The target is an EthD domain-containing protein: MSIKTILGYDIVPGVSEEEYEAWLFDVHAPDLLANPHLDKIVFNKVLRPVTQASGGTADVPEGLTFYRIAEMYYADEEAYQRYLAWFDENPLPKDRGPGGRTAFRFYLVTESTTVTR

The starting binder is a 125-residue nanobody: QVQLQESGGGLVQAGGSLRLSCTTSGFTIDDEAMSWFRQAPGEEREFVGAIDGAGHTRDYADSVEGRFTISRDNAKNTFYLQMNSLKTEDTAVYYCARAKDLLTMSDREEEYDVWGQGTQVTVSS

A model of the two together, with the target as the first chain:
């Protein structure tokens, strides 16, 4: 069964969107993708939450406003564990990581089942 | 309830090694930033090292970098400190701690909200 980690996050106050995006795509994503056990990353910019049956966004809870949701793909549980072990052996310098930039809202390890047409 | 418990401390000669364990319950460590701090008698608690919640980055105090290594075993929900080339100045009570913020590590103790009771490490010359 494939594994996907799903993370919601905001930008730390004081960091511009332009600065964050440059770091995310030019530094962080390539650093993560250097790990051979990570299949891909998808970054989803949240356009709007939907809080009404009609598809409207009235009365959006403060906790529902995220900057992005990221998805990280692994072949299976073993690949995910090898991914973690790889970074234990190949840790990134702290100044290249999300500290001081990213405010994480949730982090979920999920087992994926895909249904297609 | 969220709990942390350190183990693995003891008496060791200078130059020796020890591995400390921090067993966690009530939460899963694979998304939590965790750290080790230590406190010698009469001193303030000082930062030893940390791992971010995703396991991507590590931070170590200058005094231990190159000698101490942080790791974790998510299947056992256990966080480790491997201490090599121990010196008498490493003698202290060692504490593990969980960060308040999801995934984000810090070298400041006020950023941690759950602490273990500590394990004594004594390094003799």

The site on the target spans helices (including Leu32, Tyr83, Phe87, Asp88 and Lys94), loops (Pro91 to Pro93, Gly97 to Gly99) and strands (Thr102, Phe104, Tyr107). The nanobody meets it with its binding loops, the CDRs. Numbering is sequential along each chain and follows no antibody scheme.

All structures and binding outcomes here are predicted, not measured. Each round is compared with the parent, the best design so far, and only improvements carry forward.

How does His56Tyr, in CDR2, affect recognition of the target? Predicted recognition suffers. The histidine rests against the target's Leu32, Tyr83 and Phe87, hydrogen-bonds to Tyr83, and shares a backbone hydrogen bond with Leu92. Tyrosine may be too bulky here, though the variant gives no reliable pose to inspect.

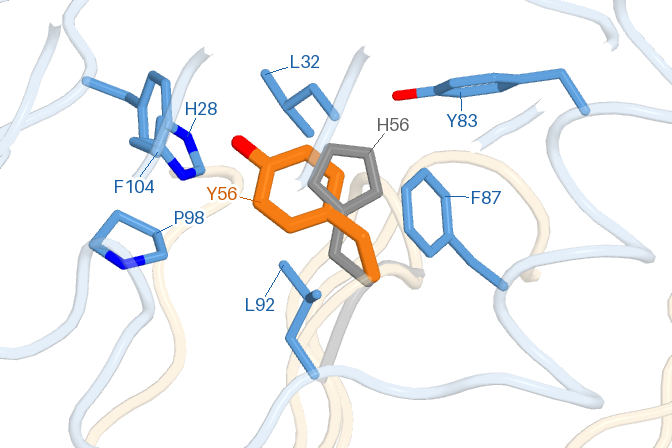
His56Tyr, with the old side chain gray, the new one orange, and target residues including Leu32, Tyr83 and Phe87 blue. Each close-up shows one of several predicted models, with close polar atoms joined by dashes; the discussion ignores those that don't recur across predictions.

Is the effect of Arg58Glu, also in CDR2, positive, negative or null? Negative, by prediction. Arginine forms a salt bridge with the target's Asp88 and lies against Pro91. The variant's placement is uncertain, but glutamate would plausibly repel Asp88.

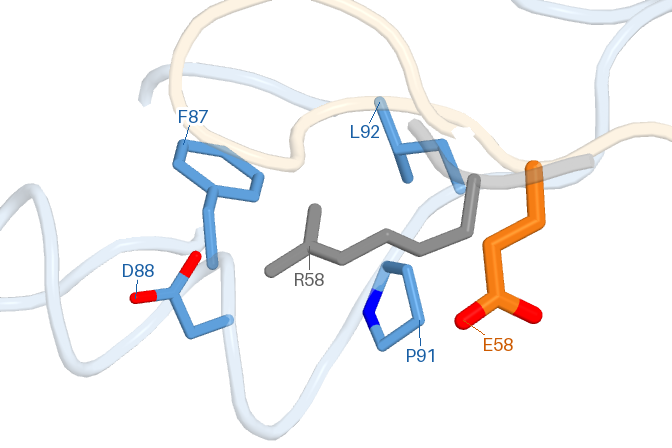
Arg58Glu beside the target's Asp88 and Pro91.

Is Thr57Arg, between those two positions, good or bad news? Bad news: modelled binding drops. The small threonine fits against the target's Leu92 and Lys94. No dependable pose emerges for arginine, which may be too long for the space.

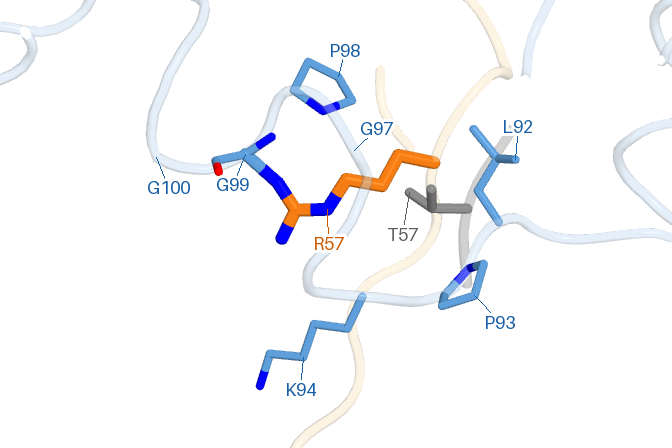
Thr57Arg with the target's Leu92, Lys94 and Pro98.

If the parent acquires His56Gly, which way does binding move? Downward, the prediction says. Glycine has no side chain to replace the ring against the target's Leu32, Tyr83 and Phe87. Lost packing is a likely cause, although the variant cannot be placed with confidence.

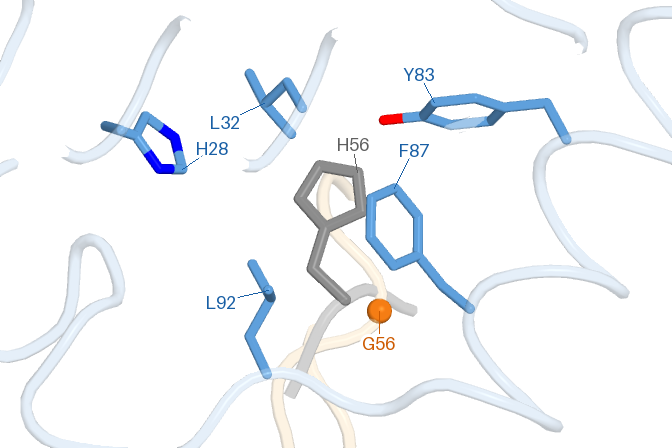
His56Gly near the target's Leu32, Tyr83 and Phe87.

What happens to affinity when Asp31Arg enters CDR1? Computed affinity holds about steady, so the parent stays. Both side chains lean on the target's Tyr107, suggesting that this contact cares little about charge.

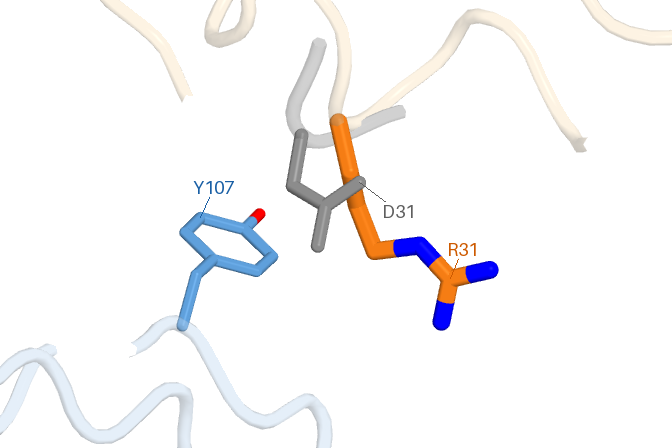
Asp31Arg beside the target's Tyr107.

Does the His56Ile variant hold the target more tightly or less? More tightly, by prediction, and it becomes the parent. Isoleucine gives up the contact and hydrogen bond with the target's Tyr83, keeps Leu32 and Phe87, and now packs against Leu92 while retaining the backbone bond. A compact hydrophobic side chain seems to suit these nonpolar neighbours.

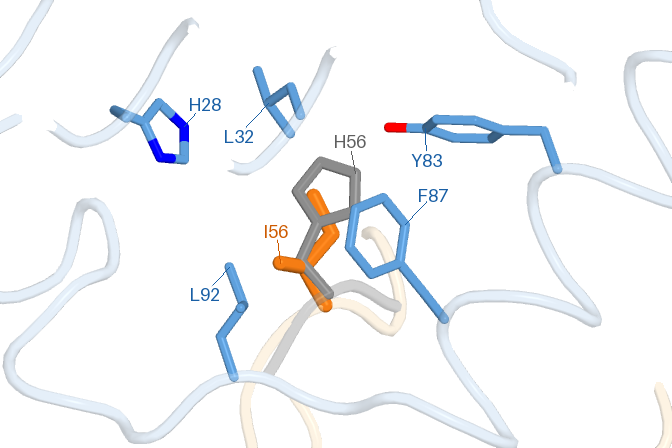
His56Ile among the target's Leu32, Phe87 and Leu92.

What does Ile56Gln do to recognition? Predicted recognition suffers greatly. Glutamine restores the hydrogen bond to the target's Tyr83 and still touches Leu32 and Phe87, but holds Leu92 only through the backbone. The extra bond apparently cannot repay the cost of putting an amide in oily surroundings.

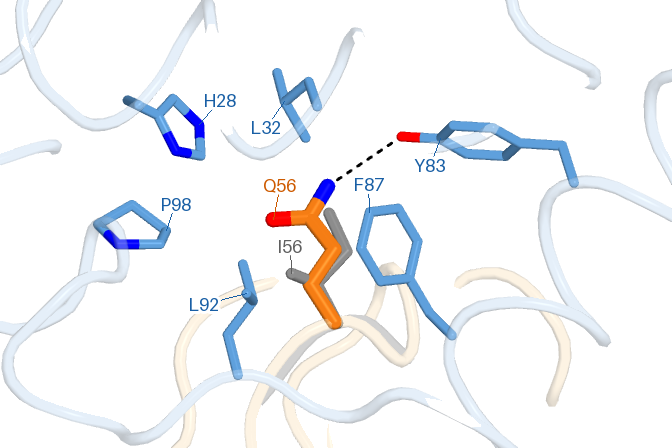
Ile56Gln with the target's Tyr83, Phe87 and Leu92.

Is the joint effect of Asp30Tyr in CDR1 and Asp59Glu in CDR2 positive, negative or null? Negative for computed affinity. Asp30 grazes the target's Leu84, while tyrosine finds no lasting partner. Glu59 keeps the packing and salt bridge with the target's Lys94. Elsewhere, binder Ala54 replaces Asp31 against the target's Tyr107, and binder Ile56 and Thr57 lose packing on Leu92 and Lys94 respectively. Neither mutation can be blamed alone.

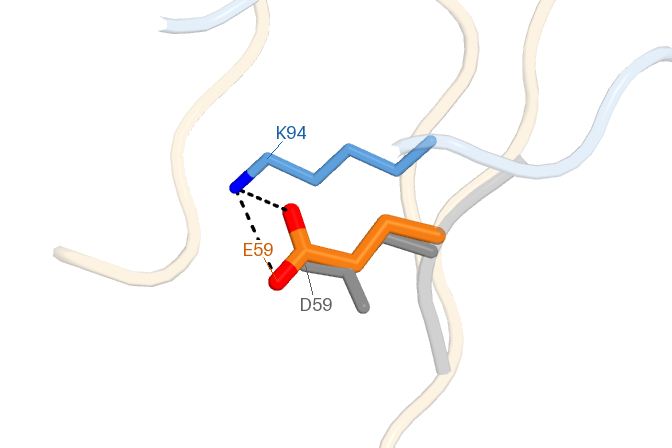
Asp59Glu beside the target's Lys94.

Is Asp59Asn good or bad news? Bad news: predicted binding weakens. Asparagine still touches the target's Lys94 but, being neutral, loses the salt bridge, so the charge probably matters. The binder's Leu102 and Leu103 also slip off the target's Phe106 and Tyr107 respectively.

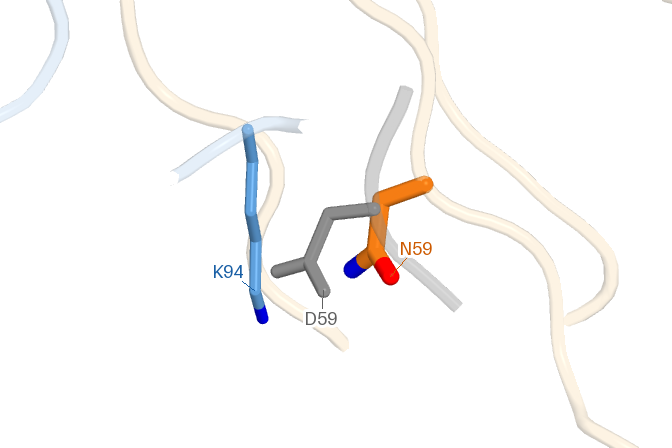
Asp59Asn beside the target's Lys94.

Suppose the parent acquires Glu32Tyr in CDR1: where does binding go? Upward in the prediction, and the mutation is kept. Neither residue touches the target consistently, so any effect seems indirect. Binder Leu103 gains the target's Pro98, Gly99 and Thr102, while binder Asp31, Ile56 and Leu102 lose packing on Tyr107, Leu92 and Phe106 respectively. CDR3 may settle differently, but the contacts leave the cause open.

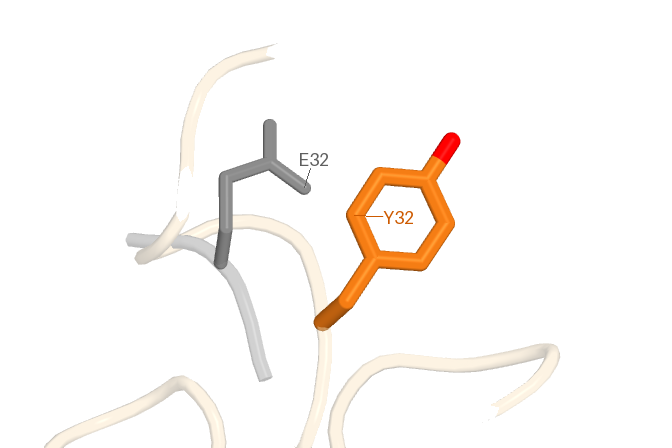
Glu32Tyr, with no target residue close enough to draw.

What happens when Leu102Val is introduced into CDR3? Modelled affinity falls. Both side chains meet the target's Phe104, but the neighbouring binder Leu103 loses the target's Gly99. The shorter valine, branched close to the backbone, may shift the loop.

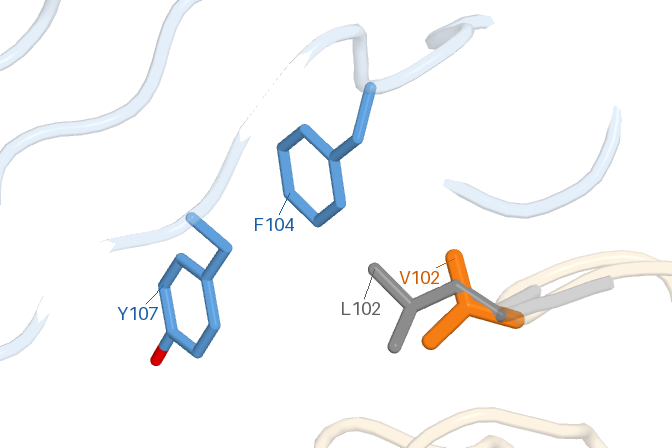
Leu102Val near the target's Phe104 and Tyr107.

Does Thr57Lys tighten or loosen the grip? The predicted grip loosens sharply. In this parent, threonine nestles against the target's Leu92 and Pro93. Lysine, like arginine, yields no trustworthy pose, again suggesting that a long, charged side chain fits poorly.

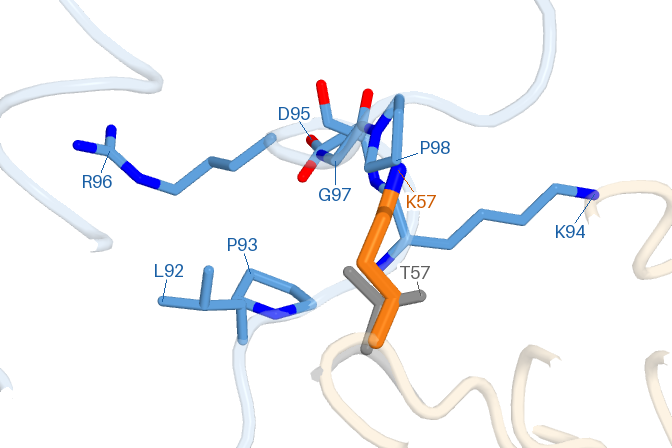
Thr57Lys laid onto the earlier design's pose, near the target's Leu92, Pro93 and Lys94.

How does Thr57Leu affect recognition? Computed recognition suffers badly. Leucine keeps the target's Leu92 and trades Pro93 for Gly97 and Pro98, while binder Leu103 loses Gly99. Since leucine is uncharged, size or shape looks like the shared problem at position 57.

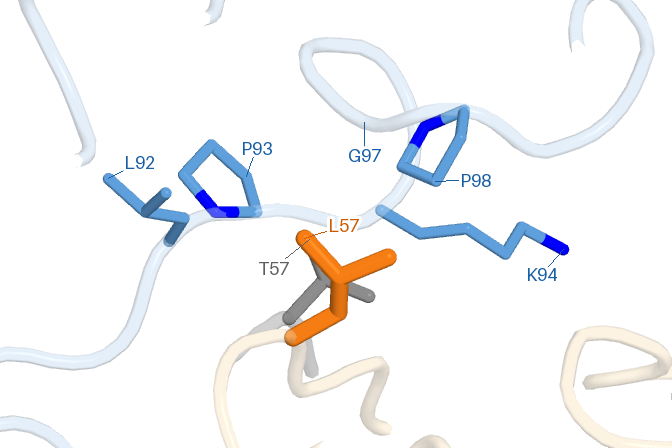
Thr57Leu with the target's Leu92, Gly97 and Pro98.

Are the CDR2 mutations Ala54Pro and Arg58Lys together positive, negative or null? Positive for predicted affinity, and both carry forward. Alanine only brushes the target's Leu84 and Tyr107, whereas proline sits against Tyr107 and may stiffen the loop. Lysine keeps arginine's links to the target's Asp88, Pro91 and Leu92, loses a backbone bond to Lys94, and adds packing on Asp88 and a hydrogen bond to its backbone. Either mutation, or both, could be responsible.

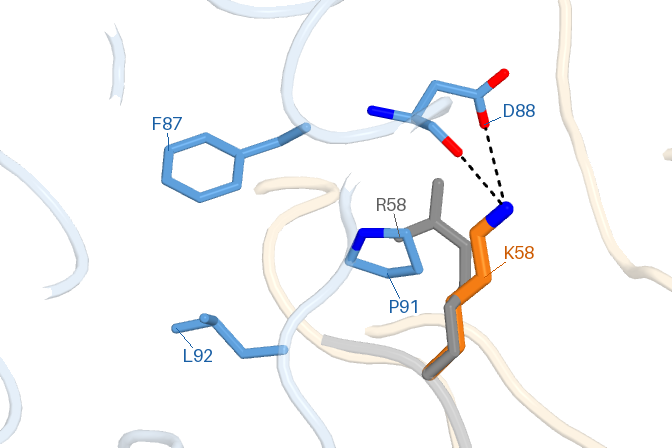
Arg58Lys beside the target's Asp88, Pro91 and Leu92.

Is pairing Thr57Tyr with the CDR3 mutation Leu103Trp good or bad news? Very bad news for modelled binding. Tyrosine hydrogen-bonds to the target's His28 and spreads beyond Leu92 to Lys94, Gly97 and Pro98. Tryptophan keeps the target's Phe104 and gains Tyr107, but leaves Pro98, Gly99 and Thr102. Binder Lys58 gains a backbone bond to Lys94 but loses its salt bridge, and binder Leu102 loses Phe104. The added bulk may disturb the fit, though the two effects cannot be separated.

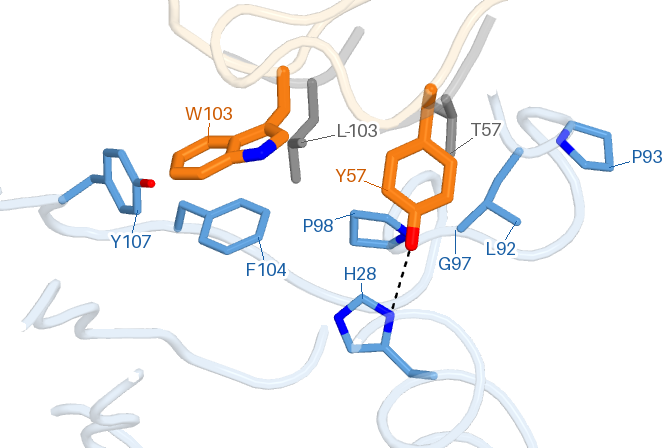
Thr57Tyr and Leu103Trp with the target's His28, Leu92, Pro98 and Phe104.

If the parent takes on Leu103Phe, which way does binding move? Steeply downward, by prediction. The ring retains the target's Pro98 and Phe104 and reaches Tyr107, but loses Gly99 and Thr102. A flat aromatic probably cannot follow this surface as branched leucine does.

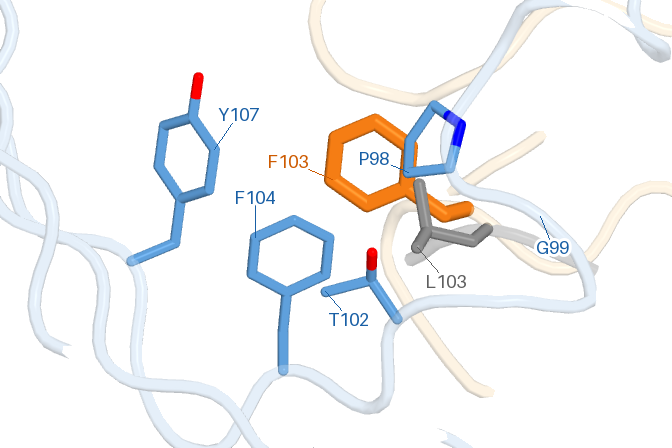
Leu103Phe among the target's Pro98, Thr102, Phe104 and Tyr107.

What happens to affinity with Leu102Gly? Expected affinity plunges. Leucine covers the target's Phe104 and Tyr107 in this parent, while glycine makes no stable contact. Binder Leu103 also loses the target's Pro98 and Thr102, and binder Met105 its backbone bond to Lys94, so Leu102 may brace much of CDR3.

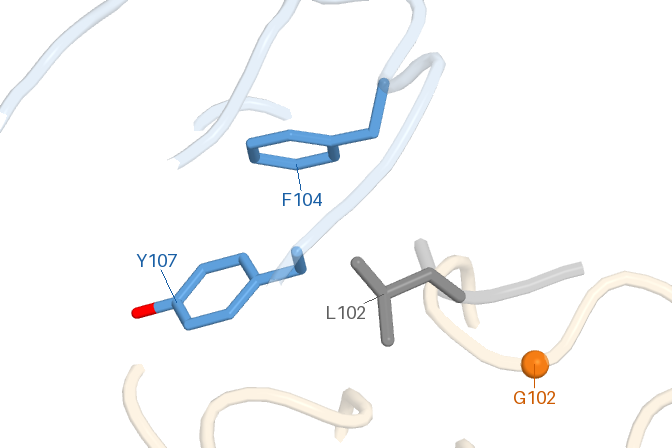
Leu102Gly near the target's Phe104 and Tyr107.

Does the Leu103His variant hold on more tightly or less? Far less, by prediction. Histidine keeps only the target's Phe104, giving up Pro98, Gly99 and Thr102. A polar ring seems to match neither the shape nor the chemistry of this patch.

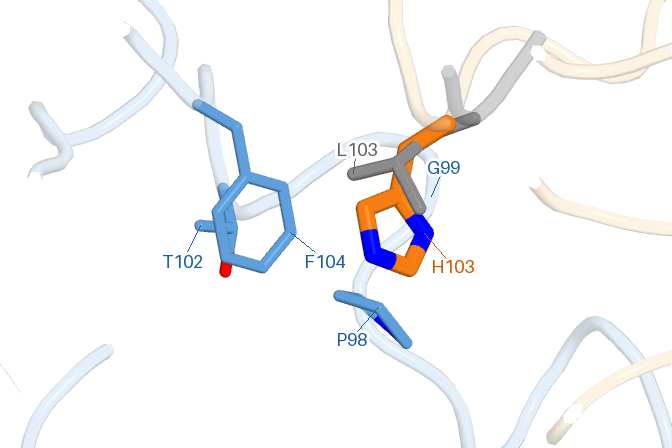
Leu103His with the target's Pro98, Gly99, Thr102 and Phe104.

The best design overall carries Glu32Tyr, Ala54Pro, His56Ile and Arg58Lys: QVQLQESGGGLVQAGGSLRLSCTTSGFTIDDYAMSWFRQAPGEEREFVGAIDGPGITKDYADSVEGRFTISRDNAKNTFYLQMNSLKTEDTAVYYCARAKDLLTMSDREEEYDVWGQGTQVTVSS

Its predicted binding ranks far above the start's, with moderate confidence in the modelled interface.

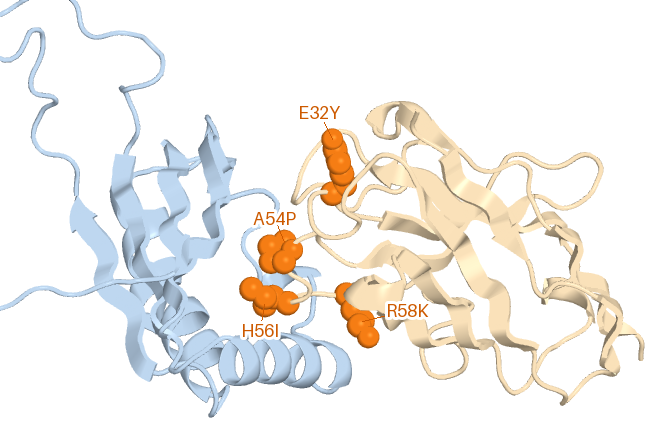
The whole final complex, with the target pale blue, the binder pale orange, and side chains that differ from the start as orange spheres.

So what does this target want from a binder? The predictions favor an interface carried by CDR2 and CDR3. In CDR2, they favor hydrophobic isoleucine at 56 against the target's Leu32, Phe87 and Leu92, small threonine at 57, and a positive charge at 58 facing Asp88. Aspartate is preferred to asparagine at 59 beside the target's Lys94, although the final model shows packing there without the salt bridge. Binder Pro54 and Lys58 are supported only as a pair, and Tyr32 appears to help indirectly.

In CDR3, the predictions favor leucines at 102 and 103, both against the target's Phe104, with the first reaching Tyr107 and the second Pro98, Gly99 and Thr102. Binder Met105 holds the target's Lys94, but no alternative is tested. The choices predicted to weaken binding are glycine, tyrosine or glutamine at 56, larger side chains at 57, a negative charge at 58, shorter side chains at 102 and rings at 103.